The target is the tRNA-binding domain of mouse cytoplasmic tyrosine--tRNA ligase.

Target sequence: IPSRLDIRVGKILSVEKHPDADSLYVEKIDVGEAEPRTVVSGLVQFVPKEELQDRLVVVLCNLKPQKMRGVDSQGMLLCASVEGVSRQVEPLDPPAGSAPGERVF

Starting minibinder: MLEEVIREYRRVSEEVMKLASRVFGVDSEDTSVSGVGADPILEAILEDSKSDEEAIERLRDLMSQLRRVISEFEEVLRARQ

In silico complex, binder last:
Amino acid sequence: IPSRLDIRVGKILSVEKHPDADSLYVEKIDVGEAEPRTVVSGLVQFVPKEELQDRLVVVLCNLKPQKMRGVDSQGMLLCASVEGVSRQVEPLDPPAGSAPGERVF
Amino acid sequence: MLEEVIREYRRVSEEVMKLASRVFGVDSEDTSVSGVGADPILEAILEDSKSDEEAIERLRDLMSQLRRVISEFEEVLRARQ
């Protein structure tokens, strides 16, 4: 059976701290759909919101939405962490020249 | 019983991130997740849930979805080798 991962390039249109959770951001991410997705991520302690604003990221779109402290998260922001620096977590970068909504595979 | 499910969720989540890094060609010389910070998504589930049974159900459902993603990533990597 062929693999059908739904992983897309997204552009973060807005970033705000979750109103009820100090460690969560709520992002609105353009993934090429009619409306941006709301995605909750745990990046507050790792990445300043100014560095997320307008950033192209990789979004896993084929998960069932998960409610996080009253906000439905419609995807998962894919991140990497670096060994030896236990506090470095950052979103994966899509290939250069990518546009929102493109499948990454 | 909840403690065991939490440990399993952390393992599964870490595996997704390791495999995603390999699939997308992010070359770090060593990739690992230390336990420095709590998983904020896990903590949100625990705080939102009205009981241990509800938290377990939500975590198992999320792990089931993440295990499918793991399997798909593993297949992609196998085909590349």

All structures and effects here come from a computer model's assessment of the interface, with nothing measured in a lab.

## Step 1

Q: What follows from mutating the binder's aspartate 30 to arginine and glutamate 72 to leucine?

A: Predicted affinity increases, making this variant the current lead. Loop residue 30 trades a glancing contact with target Glu83 for packing against Val82. In helix 3, Leu72 keeps the contact with target Leu5 and adds Phe105. Removing negative charge near an acidic residue and a hydrophobic patch may help, but neither mutation is tested alone.

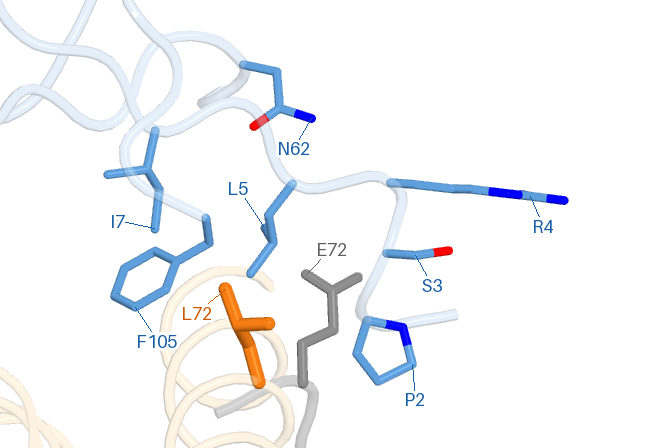
Glutamate 72 (gray) to leucine (orange), with target residues including Leu5 and Phe105 in blue. Each close-up shows one of several predicted models, with close polar atoms joined by dashes; the text counts only contacts that most of the models share.

## Step 2

Q: How does the current lead respond to serine 32 to valine plus leucine 72 to glutamate?

A: Its predicted affinity decreases, so neither is kept. Strand residue 32, which skimmed target Ala80 and Ser81, now meets Leu92 as the binder shifts. Glu72 lies against target Arg4 and Leu5 but gives up Phe105. Either the altered strand or the lost hydrophobic contact could be responsible.

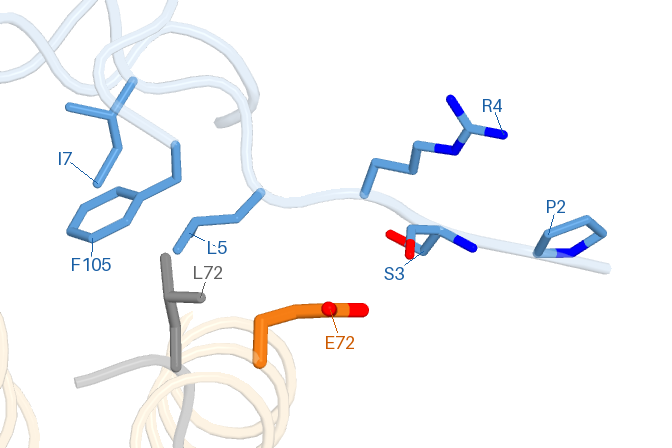
Leucine 72 to glutamate, beside target Arg4, Leu5 and Phe105.

## Step 3

Q: What does arginine 30 to asparagine do by itself?

A: Predicted affinity stays about the same, and Arg30 remains. Where arginine rested on target Val82, asparagine touches and hydrogen bonds to Glu83. Binder Val26 and Asp27 take up contact with target Val82, which may compensate.

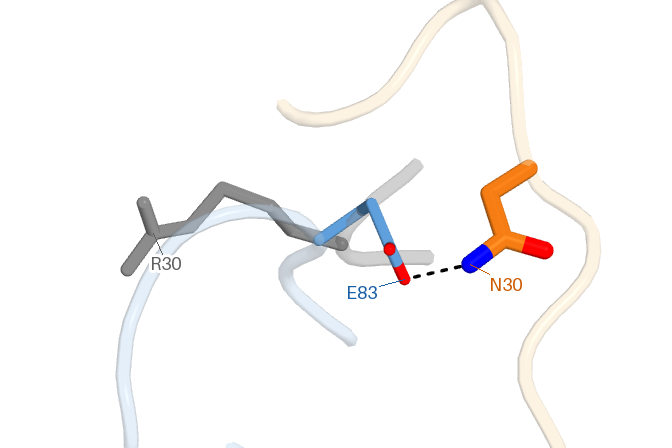
Arginine 30 to asparagine near target Glu83, with the old binder overlaid on the new pose.

## Step 4

Q: In the binder's strand, what is the effect of threonine 31 to tyrosine?

A: There is little change in predicted affinity, so the current lead stands. Threonine only grazed target Ser81, while tyrosine lies against Glu83 and bonds to it through its own backbone. Binder Ser32 also gains hydrogen bonds, but Glu47 loses its salt bridge to target Arg69. The gains and losses may cancel.

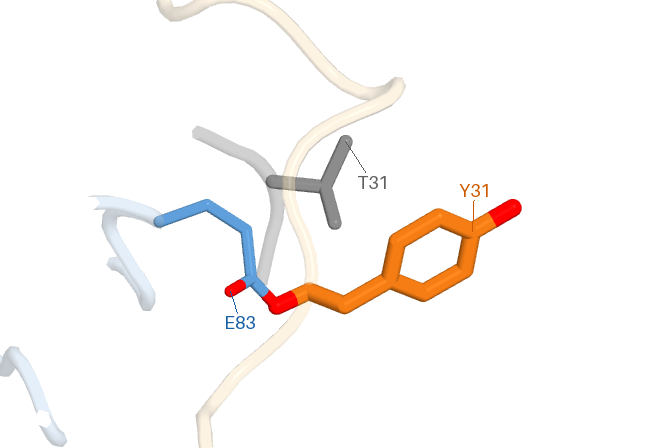
Threonine 31 to tyrosine near target Glu83, with the old binder superimposed on the new pose.

## Step 5

Q: What happens with valine 16 to phenylalanine, alanine 38 to phenylalanine and glutamate 47 to leucine?

A: Predicted affinity increases greatly, and all three carry forward. Positions 16 and 38 had no stable partners. Now Phe16 in helix 1 reaches target Leu60, and Phe38 in helix 2 reaches target Met76. Leu47 replaces a salt bridge to target Arg69 with packing.

The binder also repositions, and its Arg30 forms a backbone hydrogen bond with target Glu83. Covering more hydrophobic surface is a plausible benefit, though the credit belongs to the group.

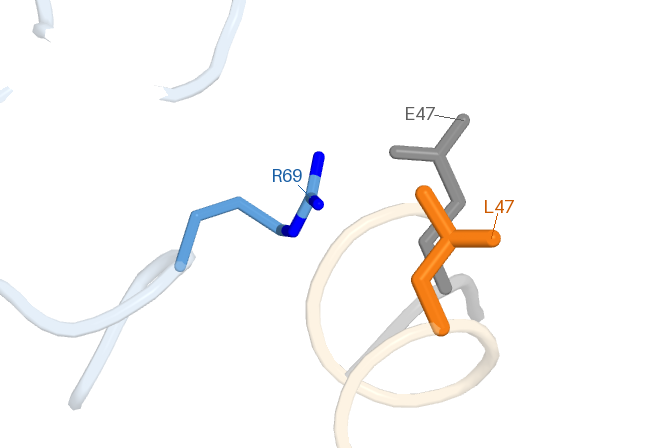
Glutamate 47 to leucine, next to target Arg69.

## Step 6

Q: How do valine 33 to tyrosine and aspartate 61 to glutamine fare together?

A: They cause a large decrease in predicted affinity and are dropped. Strand residue 33 leaves target Leu92 for Ser81, and neutral Gln61 in helix 3 cannot keep aspartate's salt bridge to target Lys64. The binder moves, separating its Phe16 from target Leu60. Extra bulk in the strand and the missing charge could both contribute.

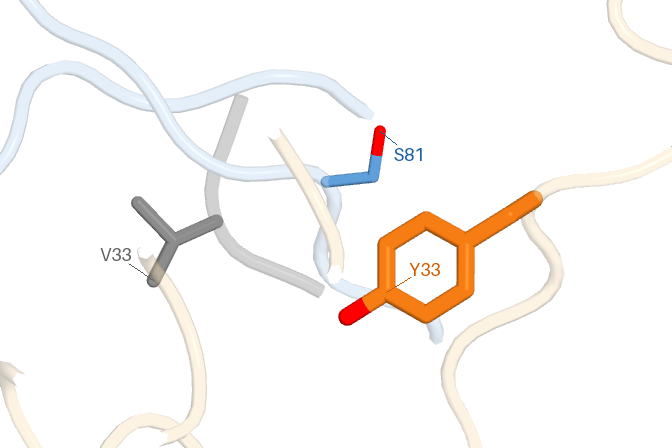
Valine 33 to tyrosine near target Ser81, with the old binder placed on the new pose.

## Step 7

Q: What results from valine 36 to serine with valine 69 to tryptophan?

A: Predicted affinity decreases sharply, so both valines stay. In helix 2, Val36 nestled against target Gly42, Leu43 and Cys79, whereas serine just brushes Cys79. In helix 3, Trp69 extends beyond target Asn62 to Leu5, Leu60 and Leu63. However, the binder shifts and loses backbone bonds to target Ser81 and Glu83. The ring's wider reach apparently cannot offset these losses, and may help cause them.

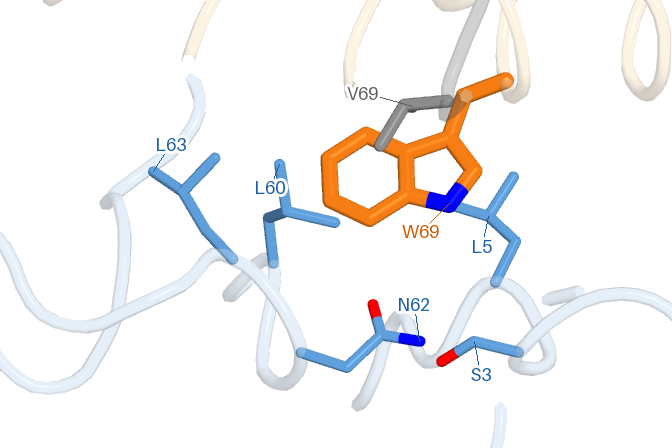
Valine 69 to tryptophan, among target Leu5, Leu60, Asn62 and Leu63.

## Step 8

Q: Where do threonine 31 to tryptophan, glycine 35 to phenylalanine and phenylalanine 73 to tryptophan take the design?

A: Predicted affinity decreases, and the set is discarded. Trp31 firms up faint contacts with target residues 80 to 82, and loop residue Phe35 does likewise with target Leu78. Trp73 adds target Phe105 to Leu5 and Ile7. Meanwhile, binder Phe24 loses target Ile7 and Phe105, and the backbone bond to Glu83 disappears. The large rings may be displacing existing interactions.

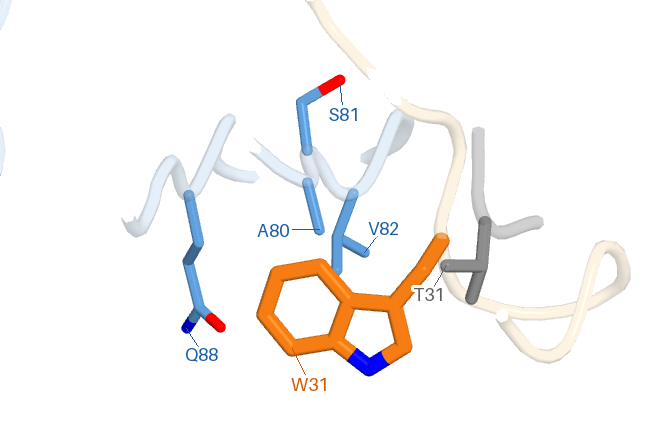
Threonine 31 to tryptophan, alongside target Ala80, Ser81 and Val82.

## Step 9

Q: What comes of phenylalanine 24 to leucine and serine 71 to glutamate?

A: Predicted affinity increases, and both join the current lead. In helix 1, Phe24 touched target Ile7, Val58, Leu78, Leu92 and Phe105, of which leucine retains only Phe105. Binder Val26 picks up target Leu92. Position 71 in helix 3 has no lasting target contact before or after. These contacts do not explain the gain.

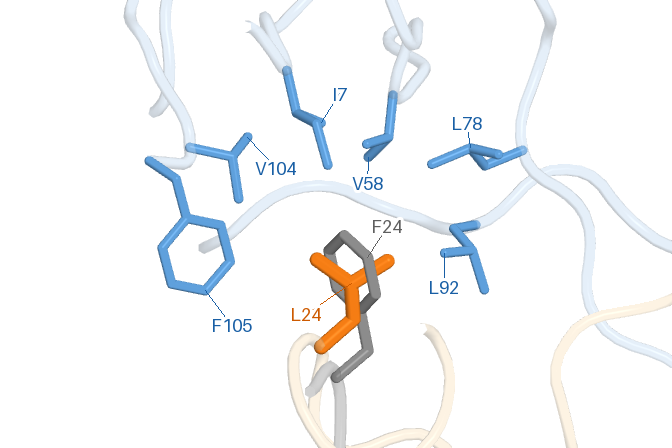
Phenylalanine 24 to leucine, with target Ile7, Val58, Leu78, Leu92 and Phe105.

## Step 10

Q: What is the combined effect of arginine 30 to tyrosine, alanine 44 to serine and aspartate 52 to glutamate?

A: Predicted affinity is essentially unchanged, and none is adopted. Tyr30 preserves the backbone bond to target Glu83. Ser44 in helix 2 sits against target Met68 and Arg69 as alanine did, and binder residue 52 still has no consistent partner. The mutated positions do much the same jobs, which fits the outcome.

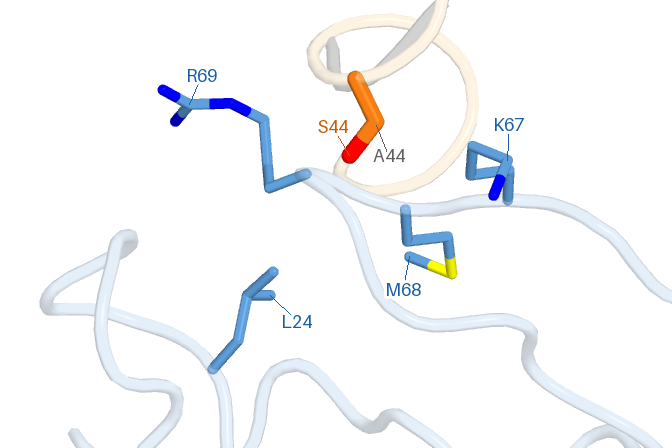
Alanine 44 to serine, beside target Met68 and Arg69.

## Step 11

Q: How does valine 76 to isoleucine, in helix 3, affect the design?

A: Predicted affinity holds roughly level, so Val76 stays. Valine lightly touched target Leu5 and Phe105, and the longer isoleucine settles against Phe105. One extra carbon seems to add too little here to matter.

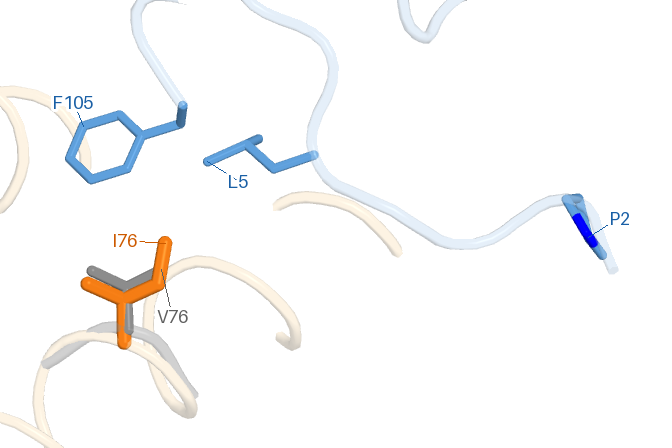
Valine 76 to isoleucine, near target Pro2, Leu5 and Phe105.

## Step 12

Q: What follows from arginine 30 to tyrosine, glycine 37 to threonine and leucine 72 to tyrosine?

A: A steep decrease in predicted affinity leaves the current lead in place. Tyr30 swaps its backbone bond to target Glu83 for contacts with Ala80, Val82 and Leu92. Thr37 presses on target Met76, which glycine hardly reached, and hydrogen bonds to the Cys79 backbone, while binder Ser34 loses its own bond there. Tyr72 keeps leucine's partners, target Arg4 and Leu5.

Since Tyr30 is tolerated in step 10, suspicion falls on the other mutations or the combination. Thr37 may compete with Ser34.

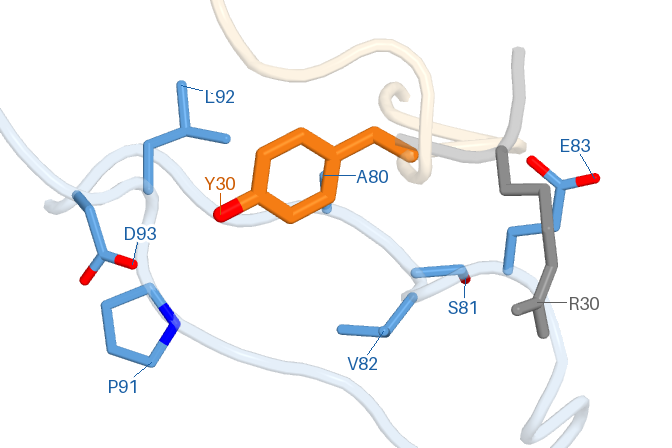
Arginine 30 to tyrosine near target Ala80, Val82 and Leu92, with the old binder overlaid on the new pose.

## Step 13

Q: What does serine 32 to valine do on its own?

A: It decreases predicted affinity, so serine is retained. Ser32 paired its backbone with target Ser81, whereas valine only skims target residues 78 to 80 and Leu92. The flanking backbone bonds, from binder Arg30 to target Glu83 and binder Ser34 to target Cys79, also go. A branched side chain probably disturbs the strand's alignment, and may contribute to the loss in step 2.

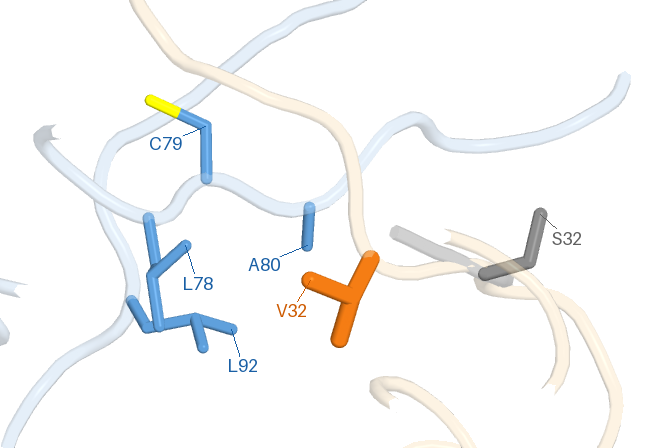
Serine 32 to valine near target Leu78, Cys79, Ala80 and Leu92, with the old binder superimposed on the new pose.

## Step 14

Q: On either side of the strand, how do arginine 30 to glutamine and serine 34 to methionine perform?

A: Predicted affinity decreases, and neither is kept. Met34 abandons serine's backbone bond to target Cys79 and leans on Ser81, Arg87 and Val89. Binder residue 30 now pairs with target Ser81 instead of Glu83, and binder Ser32 with target Cys79 instead of Ser81. The pairing has slipped by two residues, perhaps to accommodate methionine.

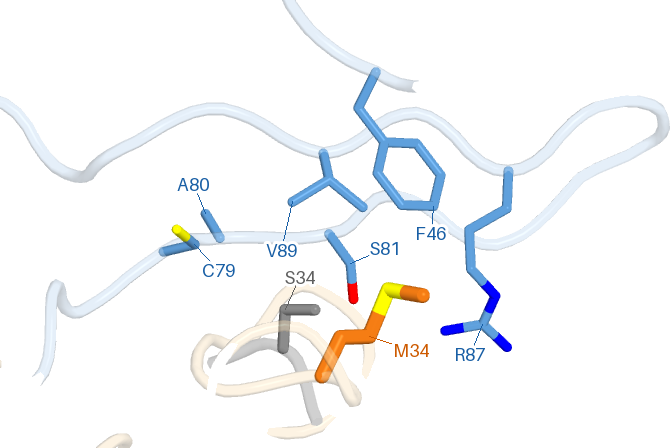
Serine 34 to methionine, among target Cys79, Ser81, Arg87 and Val89.

## Step 15

Q: In helix 3, what is the result of leucine 66 to tryptophan?

A: The variant shows a decrease in predicted affinity and is set aside. Both side chains rest on target Leu63, so the larger ring finds no new partner. Binder Phe73 also loses target Ile7, suggesting that the bulk disturbs packing farther along the helix.

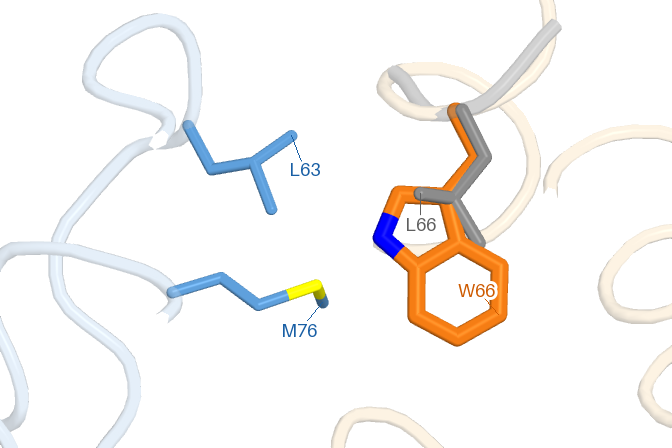
Leucine 66 to tryptophan, beside target Leu63 and Met76.

## Step 16

Q: In helix 2, what is the result of proline 40 to alanine?

A: Predicted affinity increases, and Ala40 enters the current lead. Proline sat against target Leu24, while alanine only grazes Leu24, Gly42 and Met68, so added contact is not the explanation. Proline lacks the backbone amide hydrogen used in helical bonding, and alanine may simply support the helix better.

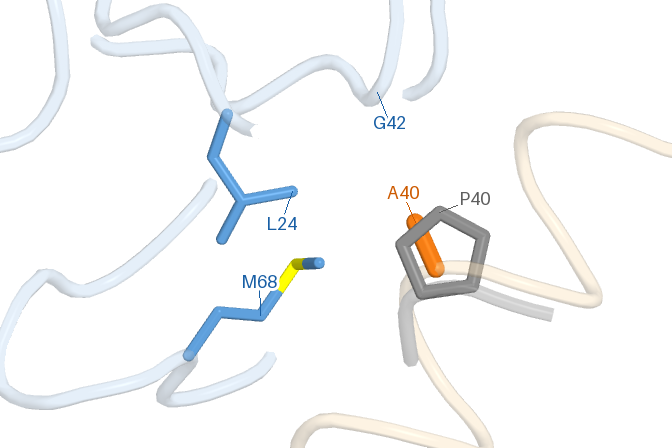
Proline 40 to alanine, near target Leu24, Gly42 and Met68.

## Step 17

Q: What happens with arginine 30 to lysine and alanine 44 to serine?

A: Predicted affinity hardly moves, and the current lead is retained. Lys30 maintains the backbone bond to target Glu83, and Ser44 keeps alanine's contacts with target Met68 and Arg69. Both conservative swaps appear tolerated.

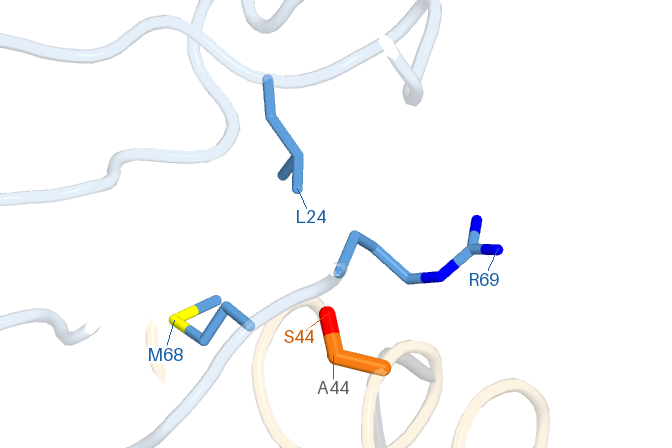
Alanine 44 to serine, with target Leu24, Met68 and Arg69.

## The overall best design

The step 16 variant ranks highest, with predicted affinity far above the start. It carries Phe16, Leu24, Arg30, Phe38, Ala40, Leu47, Glu71 and Leu72.

Final sequence: MLEEVIREYRRVSEEFMKLASRVLGVDSERTSVSGVGFDAILEAILLDSKSDEEAIERLRDLMSQLRRVIELFEEVLRARQ

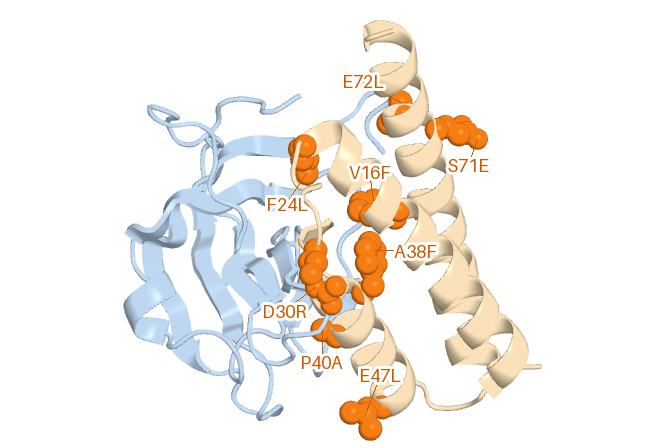
The final complex, with the target pale blue, the binder pale orange and side chains that differ from the start as orange spheres.

## What this target wants

The predictions favor backbone pairing of binder residues 30, 32 and 34 with target Glu83, Ser81 and Cys79. Position 30 accepts varied side chains, while small serines appear to suit 32 and 34.

Around this strand, the favored design uses hydrophobic packing: binder Phe16 on target Leu60, Phe38 on target Met76, Val36 on target Phe46, Cys79 and Val89, and Leu24, Leu72, Phe73 and Val76 across the target's Leu5, Ile7 and Phe105 patch. Acidic binder residues Asp48 and Asp61 form salt bridges with target Arg69 and Lys64. In binder helix 2, alanine is preferred to proline at 40, and alanine or serine fits at 44.

The predictions argue against valine at binder position 32 and tryptophan at 66. With less certainty, because the mutations come in groups, they also disfavor extra bulk at 33 to 35, 37 and 69, serine at 36, glutamate at 72 and losing the charge at 61. Above all, they favor keeping the strand aligned over adding contacts that displace it.